Side-chain swaps in an antibody against a cyanophycin synthase-like protein

The target is the cyanophycin synthase-like N-terminal domain-containing protein from Candidatus Amesbacteria: MPPYPSPYYRLYITQDNRQVFLRMELNIPEVHTGEFPDTLKLIKTYLPQALDCMCSNSQNLPFRQKVRDTAIGHLFEHLLLAYIYRDRSACPPVLPAVCGYTHWDWNRHPRGSFDITISLPRTHSSLLIPAVGRAVSLTDRILSSNMRKARAGRTAPHRYP

The starting antibody Fv, with its heavy chain (HC) and light chain (LC) each numbered sequentially: VH: EVKLVESGGGLVKPGGSLKLSCAASGFTFKYYRMSWIRQTPEKRLEWVATILISGITKYYPDSVKGRFTISKDNARNTLYLQMSSLRSGDTALYYCTRLNSLLLDPPVWGQGTTVTVSS VL: DVLMTQTPLSLPVSLGDQASISCRSSQSLQNASGNNFLEWYLQKPGQSPKLLIYKASNRASGVPDRFSGSGSGTDFTLKISRVEAEDLGVYYCFQEFFEPATFGSGTKLEIK

Folding the sequences together gives this model.
Amino acid sequence: MPPYPSPYYRLYITQDNRQVFLRMELNIPEVHTGEFPDTLKLIKTYLPQALDCMCSNSQNLPFRQKVRDTAIGHLFEHLLLAYIYRDRSACPPVLPAVCGYTHWDWNRHPRGSFDITISLPRTHSSLLIPAVGRAVSLTDRILSSNMRKARAGRTAPHRYP
Amino acid sequence: EVKLVESGGGLVKPGGSLKLSCAASGFTFKYYRMSWIRQTPEKRLEWVATILISGITKYYPDSVKGRFTISKDNARNTLYLQMSSLRSGDTALYYCTRLNSLLLDPPVWGQGTTVTVSS
Amino acid sequence: DVLMTQTPLSLPVSLGDQASISCRSSQSLQNASGNNFLEWYLQKPGQSPKLLIYKASNRASGVPDRFSGSGSGTDFTLKISRVEAEDLGVYYCFQEFFEPATFGSGTKLEIK
């Protein structure tokens, strides 16, 4: 699939019969939701069910407990899952269900590169493109919100020449 | 004018504690990551702590981890460094800094506050 | 931690000479879009460090064009085409792309 347009990252998507594989490559230096203080507020506004999805990296605790302190690729995984399944149930299965996981290794790949794997049966593959579009839209709103608010209380920003 | 003013430095005995403060003005403090950087008597610059914009995520080098705590008060536009179990190697000029590459704003350094750990 | 290795540690020059300072990082400072998040600072006696170069090659506001930065990935260079007395001091390379932020050990630019 072609790269999905965003001013903050490139997204490459492939799939087989059981899984979707996404490569997310940030073009900003920030990699962590701790840099984006409106993350929780914006998710509560636009996709609150994502906060109740179980997070296997937190011993199956709800994502709301990690959302302000996690990698941007992991955030995107949860937003995408929640958009895929929003017409069914808000969350993946109860046990440490492998609906998705995110991996990165910045010793072998540029910092800010993430490999995201989503379990998506072929019977549901028509859900993917709309869900990706919505996840990109919310992610971009989260990533842009801090810059607008930081600048709101100043005159013209000082830039390097 | 963007300004950072450190205070709270002084002379302290080994094993002692000290809390540094940094008053910020001229920018929207809560939307920037903040750091403490120290300069040793040998003129080496050493990173000491960073607090991310959310105030939740904090980073420390191994040399101070477990002994130093960075925190901030967004309502008072103030950054803090709580230091404990101080050693002679912690003697330095401590700078409060605003380093934020996402916004491409110029970095801001305070004038520093001196911590001397001596018997 | 990303190790920043500067060479030389001391660089004696005559006024008007060219000067070149090297910085090597233990991990690449380049992101997927090709930006290199490496900075150069100058600290004059009694002053806090002042930014000279950001993103490896961009001069900060007010920095004379005799300063230039180059390099990518792990290898970076700062050049001063004609050293003036106001250029003397200690130069540091710096990165905050990875946590923790780290500095090079410094290069003292001095006469002779």

All structures and changes in binding here come from computation, not measurement.

Does LC Q27Y + F98S weaken the interaction with the target? No, the predicted interaction is essentially unaffected. LC position 27, in CDR-L1, only grazes target Asn107 as either glutamine or tyrosine. In CDR-L3, LC Ser98 gives up most of the phenylalanine's packing against target Arg111, while the pose shifts and HC Leu102 reaches target Pro29. That ring seems dispensable in this pairing. The starting design remains the baseline.

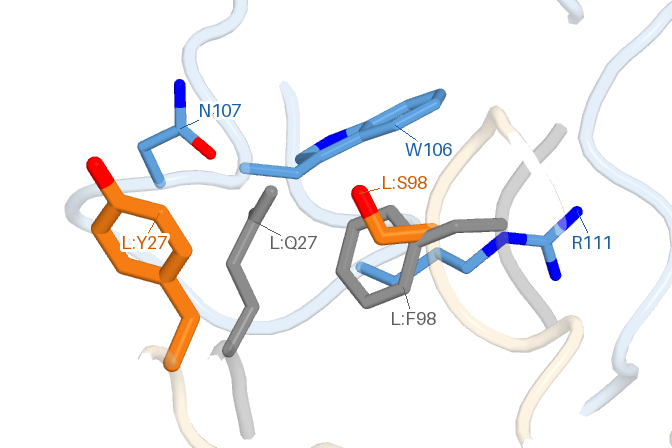
LC Q27Y + F98S beside target Trp106, Asn107 and Arg111, with old side chains gray, new ones orange and target residues blue. Each close-up shows one of several predicted models, with close polar atoms joined by dashes; the text goes by what most predictions agree on, which may be fewer bonds.

I'm deciding whether to order HC L102K + LC S33L. Does it bind better or worse than the baseline? Worse; predicted binding drops sharply. HC Lys102, in CDR-H3, rests against target Glu30 as leucine did, forming no salt bridge. LC Leu33, in CDR-L1, packs against target Arg10 and Asn27, where serine only brushed the latter. An unpaired lysine charge could be costly, but the contacts do not clearly explain the loss.

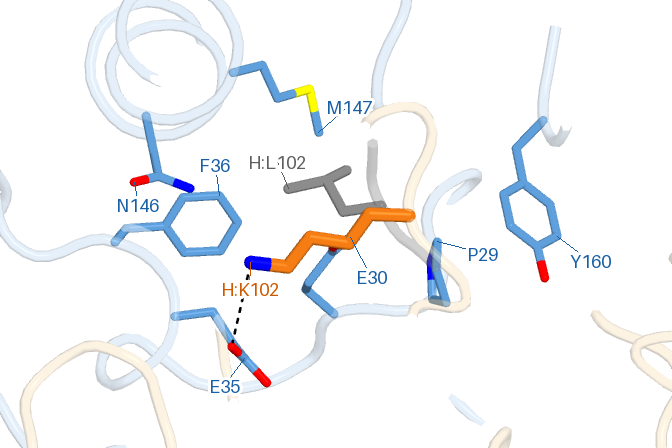
HC L102K among target residues including Pro29, Glu30 and Glu35.

Can you tell me whether LC R59F + F97D improves or worsens binding? It greatly worsens predicted binding, and the variant cannot be placed reliably. LC Arg59, in CDR-L2, has no lasting target contact in the baseline, whereas LC Phe97, in CDR-L3, lies against target Pro29 and Arg111 and hydrogen-bonds to that arginine through its backbone. Trading this broad ring for a small charged group is the likelier cause.

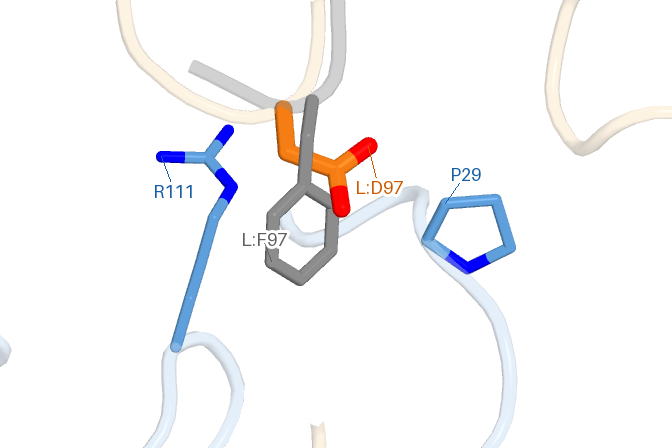
LC F97D laid onto the baseline pose, near target Pro29 and Arg111.

Is HC S54P + P107I an improvement over the baseline? No, it is predicted to be a large step backward, with no dependable pose. HC Ser54, in CDR-H2, shares a backbone hydrogen bond with target Gly34, while HC Pro107, in CDR-H3, makes no steady contact. Proline lacks an amide hydrogen and restricts the backbone, so adding one may break that pairing; removing the other may also reshape CDR-H3.

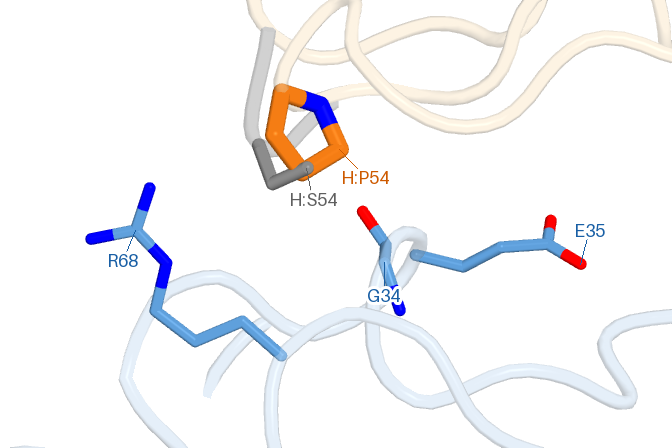
HC S54P beside target Gly34, Glu35 and Arg68.

Does HC L104I + LC F97A hurt binding? Yes, it badly hurts modelled binding and leaves the pose uncertain. HC Leu104, in CDR-H3, leans on target Arg159, and isoleucine branches closer to the backbone. Alanine removes the LC Phe97 ring that covers target Pro29 and Arg111. A second loss involving this ring suggests that it matters, though neither variant isolates it.

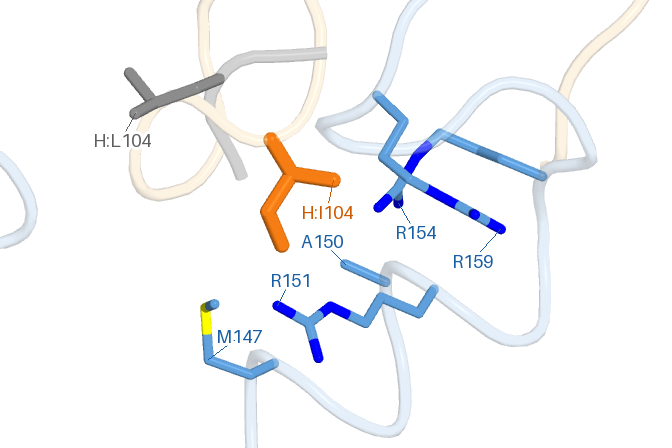
HC L104I among target residues including Arg151, Arg154 and Arg159.

Does HC L103M + LC Y54L affect how the antibody binds? It doesn't appear to in the prediction. HC Leu103, in CDR-H3, skims target Arg159; methionine instead skims target Asn146, Met147, Ala150 and Arg151. In the framework, LC Leu54 meets target Tyr160, where tyrosine had no steady partner. These contacts seem too peripheral to matter, and neither swap is kept.

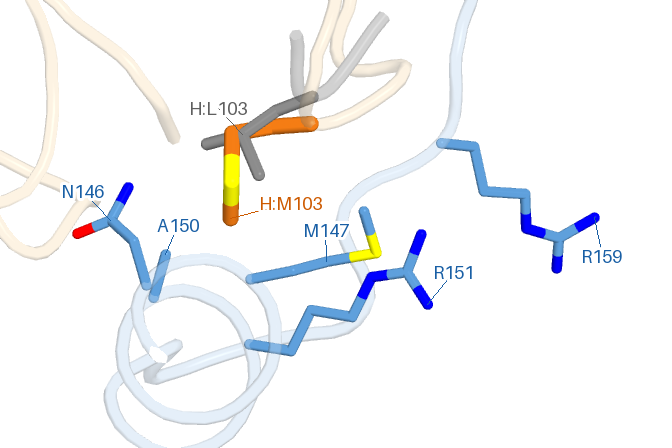
HC L103M with target Asn146, Met147, Ala150, Arg151 and Arg159.

Does HC I53V weaken the interaction? No, the predicted interaction tightens. This CDR-H2 residue keeps its backbone hydrogen bond with target Gly34 and its packing against target Glu35 and Pro37. Valine retains isoleucine's branched shape with one carbon fewer and may fit more comfortably, although the unchanged contacts do not explain the gain. This variant becomes the baseline.

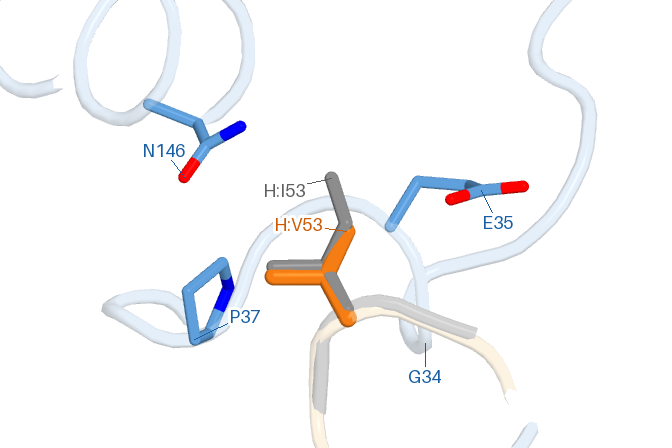
HC I53V beside target Gly34, Glu35, Pro37 and Asn146.

If I order HC Y31N, should I expect better or worse binding than the baseline? Neither; it is predicted to be about the same. In CDR-H1, asparagine keeps tyrosine's backbone hydrogen bond to target Asn146 and its contact with target Lys149, but covers less surface. The pose shifts: HC Arg33 and LC Gln27 gain hydrogen bonds, while LC Phe97 lets go of target Arg111. Gains and losses may cancel, and the swap is set aside.

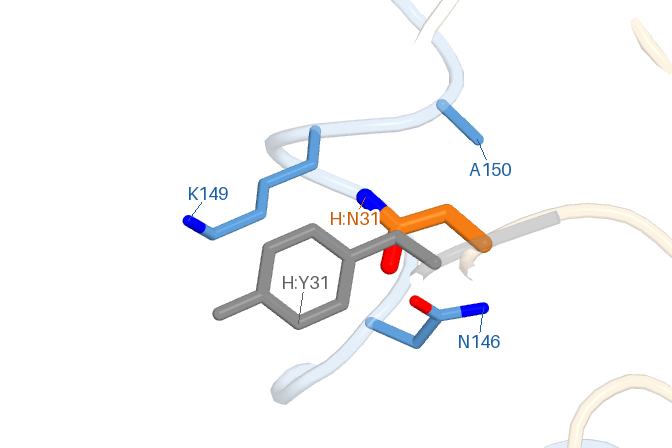
HC Y31N with target Asn146, Lys149 and Ala150.

Can you tell me whether LC N31V + F98E improves or worsens binding? It worsens computed binding severely, and no trustworthy pose emerges. LC Asn31, in CDR-L1, hydrogen-bonds to the backbone of target Asn27, which a valine side chain cannot do. Glutamate replaces the LC Phe98 ring against target Arg111. Since serine was tolerated there, the lost hydrogen bond or the new charge seems more suspect than the missing ring.

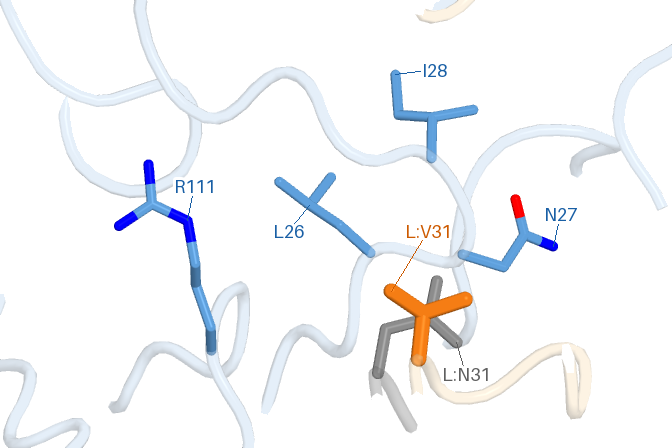
LC N31V laid onto the baseline pose, near target Leu26, Asn27, Ile28 and Arg111.

Is HC Y32H + LC Y54Q an improvement over the baseline? No, its predicted binding is on par, so the baseline stands. HC Tyr32, in CDR-H1, only brushes target Ala150 and Arg154, and histidine still brushes the alanine. LC position 54 has no steady contact either way. HC Tyr31 loses its backbone hydrogen bond to target Asn146, apparently at little cost.

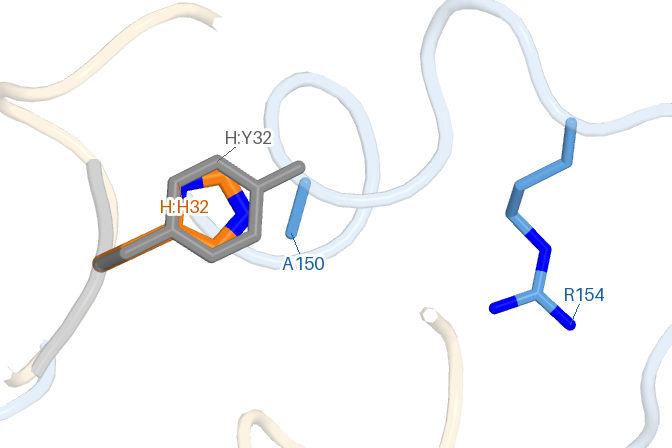
HC Y32H near target Ala150 and Arg154.

Does HC L52H hurt binding? Yes, it hurts predicted binding a great deal. Like leucine, histidine at this CDR-H2 position sits against target His32, Gly34 and Glu35, and it even adds a hydrogen bond to the glutamate. However, HC Thr57 loses its packing against target His32. The site appears to prefer a compact aliphatic side chain, and a new hydrogen bond need not repay the cost of enclosing a polar ring.

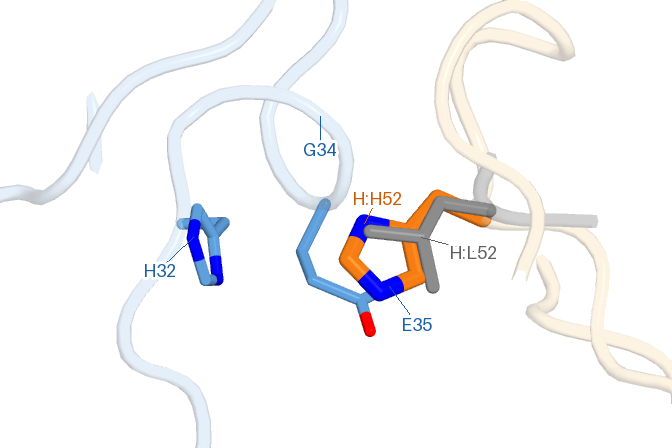
HC L52H against target His32, Gly34 and Glu35.

Does HC L103M + D105E affect binding? Not noticeably, according to the prediction. Within CDR-H3, HC position 103 moves from target Met147 to target Pro29 and Glu30, and its backbone bonds to target Arg159. HC Asp105's salt bridge with target Arg154 gives way to glutamate packing against target Arg159. The loop seems to exchange one set of contacts for a comparable one, and the baseline is unchanged.

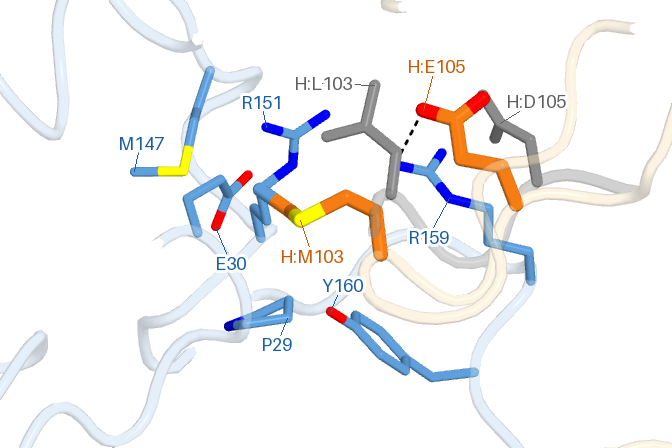
HC L103M + D105E, with the old binder laid onto the new pose, near target Pro29, Glu30, Met147 and Arg159.

Does HC Y31Q + L52H weaken the interaction? Yes, the predicted interaction weakens greatly, and the pose is unresolved. Glutamine replaces a tyrosine lying along target Asn146, Lys149 and Ala150, while histidine again displaces the leucine at target His32, Gly34 and Glu35. HC L52H was damaging alone, so it probably accounts for much of this loss.

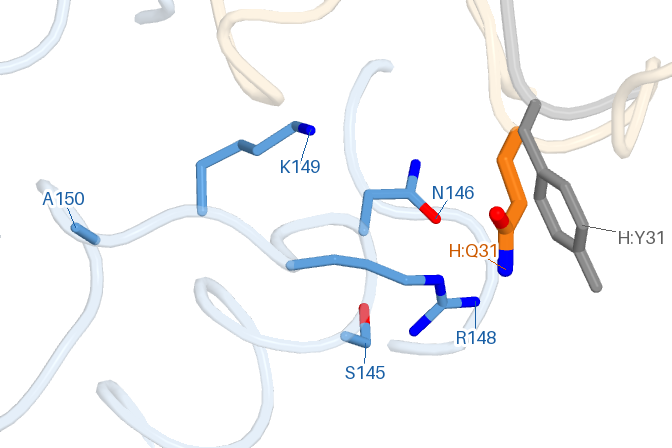
HC Y31Q among target residues including Asn146, Lys149 and Ala150.

I'm considering ordering HC L52W + L103G. Does it bind better or worse than the baseline? Much worse; predicted binding falls, with no reliable placement. Tryptophan is hydrophobic but probably too bulky for leucine's place beside target His32, Gly34 and Glu35. Glycine also removes HC Leu103's contact with target Met147, so this pair alone cannot assign the blame.

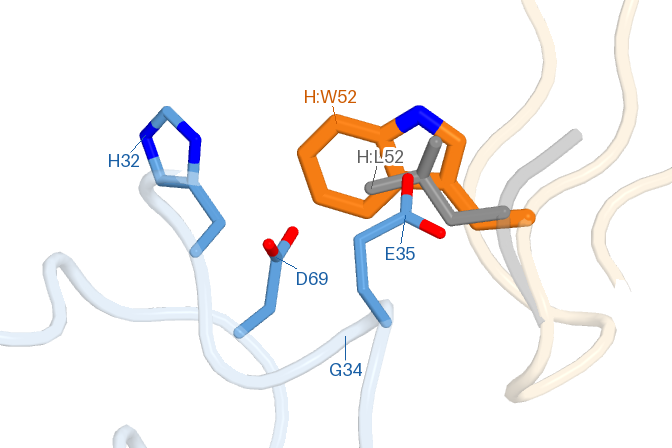
HC L52W beside target His32, Gly34, Glu35 and Asp69.

Can you tell me whether HC S101Y + L103G improves or worsens binding? It improves predicted binding. In CDR-H3, HC Ser101 has no steady contact, but tyrosine reaches target Glu30 and hydrogen-bonds to the backbone of target Pro29. HC Gly103 gives up target Met147. As the pose shifts, HC Ser54 meets target Pro37, HC Tyr32 meets target Lys149, and HC Tyr31 leaves target Asn146 and Ala150. Tyrosine may provide an anchor while glycine lets the loop adjust. Both swaps enter the baseline, and glycine's acceptance here points toward tryptophan as the previous variant's problem.

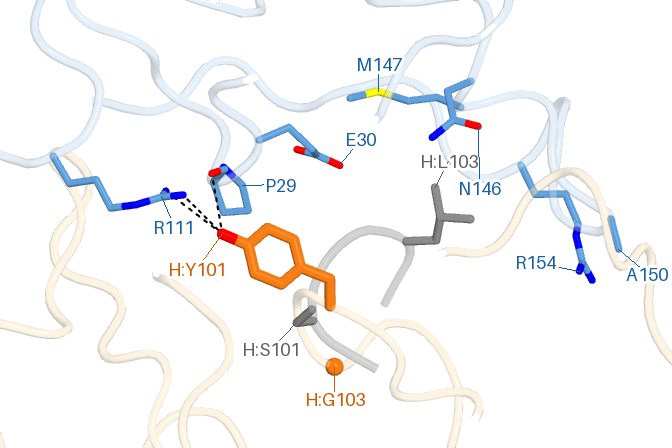
HC S101Y + L103G among target residues including Pro29, Glu30 and Met147.

Is HC Y31N + LC A60W an improvement over this baseline? Yes, a predicted improvement. HC position 31 trades packing against target Lys149 for a backbone hydrogen bond to target Arg148. The pose moves again, bringing HC Leu102 against target Arg111 and HC Leu104 against target Glu30 and Arg148. LC position 60, in CDR-L2, has no steady contact before or after. HC Y31N was neutral earlier, so the gain could reflect the altered CDR-H3, an indirect effect of tryptophan, or both. Both swaps are carried forward.

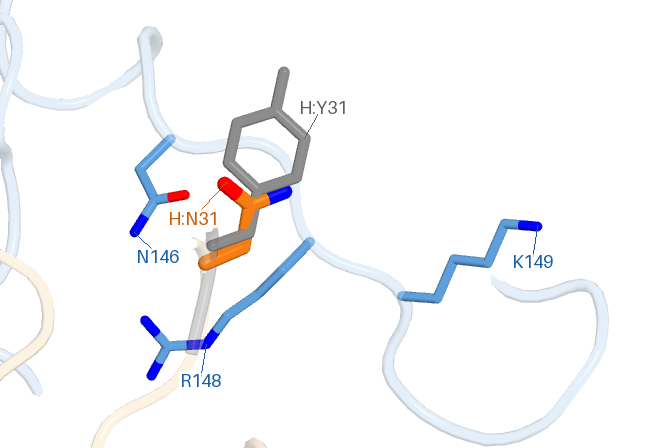
HC Y31N beside target Asn146, Arg148 and Lys149.

Does HC T57I + LC N35D hurt binding? Yes, predicted binding suffers heavily, and no convincing pose remains. HC Thr57, in CDR-H2, touches target His32 and hydrogen-bonds to target Asp69; isoleucine has no hydroxyl to offer. In CDR-L1, aspartate puts a charge where LC Asn35 meets target Pro161. Either could be responsible, and neither is kept.

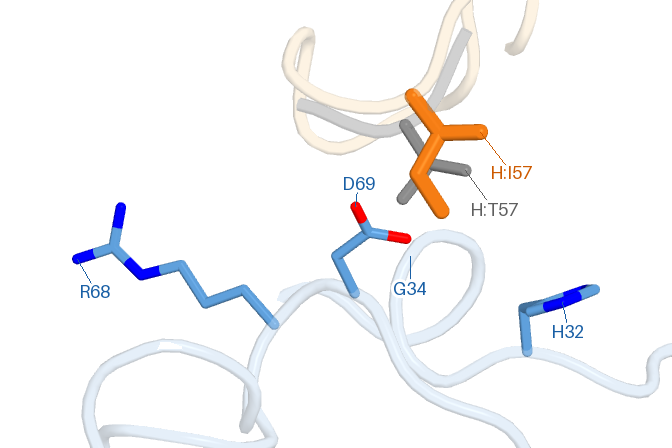
HC T57I with target His32, Gly34, Arg68 and Asp69.

The best design carries HC Y31N + I53V + S101Y + L103G with LC A60W, and is predicted to bind far better than the start: VH: EVKLVESGGGLVKPGGSLKLSCAASGFTFKNYRMSWIRQTPEKRLEWVATILVSGITKYYPDSVKGRFTISKDNARNTLYLQMSSLRSGDTALYYCTRLNYLGLDPPVWGQGTTVTVSS VL: DVLMTQTPLSLPVSLGDQASISCRSSQSLQNASGNNFLEWYLQKPGQSPKLLIYKASNRWSGVPDRFSGSGSGTDFTLKISRVEAEDLGVYYCFQEFFEPATFGSGTKLEIK

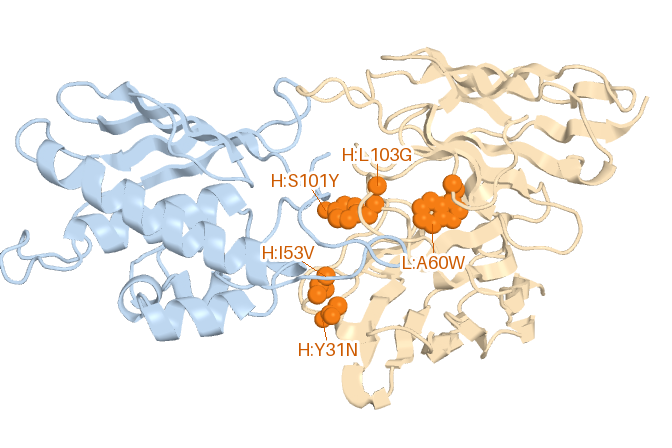
The final complex, with the target pale blue, the binder pale orange and side chains that differ from the start as orange spheres.

The predictions favor a closely fitted CDR-H2 along target His32 to Pro37. That means leucine at HC 52, valine at HC 53, and backbones at HC 53 and 54 free to hydrogen-bond with target Gly34. Around them, HC Arg33 forms a salt bridge with target Glu35, HC Ile56 lies against target Arg68 and Asp69, and HC Thr57 hydrogen-bonds to that aspartate.

They also favor aromatic and aliphatic cover over target Pro29, Glu30 and Arg111, supplied by HC Tyr101, Leu102 and Leu104 and by LC Phe97, with glycine accepted at HC 103. Target Arg148 takes a backbone hydrogen bond from HC Asn31 and a salt bridge from HC Asp105.

The clearest thing to avoid is a ring at HC 52. Paired swaps also argue, less directly, against proline at HC 54, lysine at HC 102, loss of the LC Phe97 ring, hydrophobic replacements for HC Thr57 or LC Asn31, and acidic residues at LC 35, 97 or 98. An oppositely charged target residue nearby is not enough to make a new charge favorable in these predictions.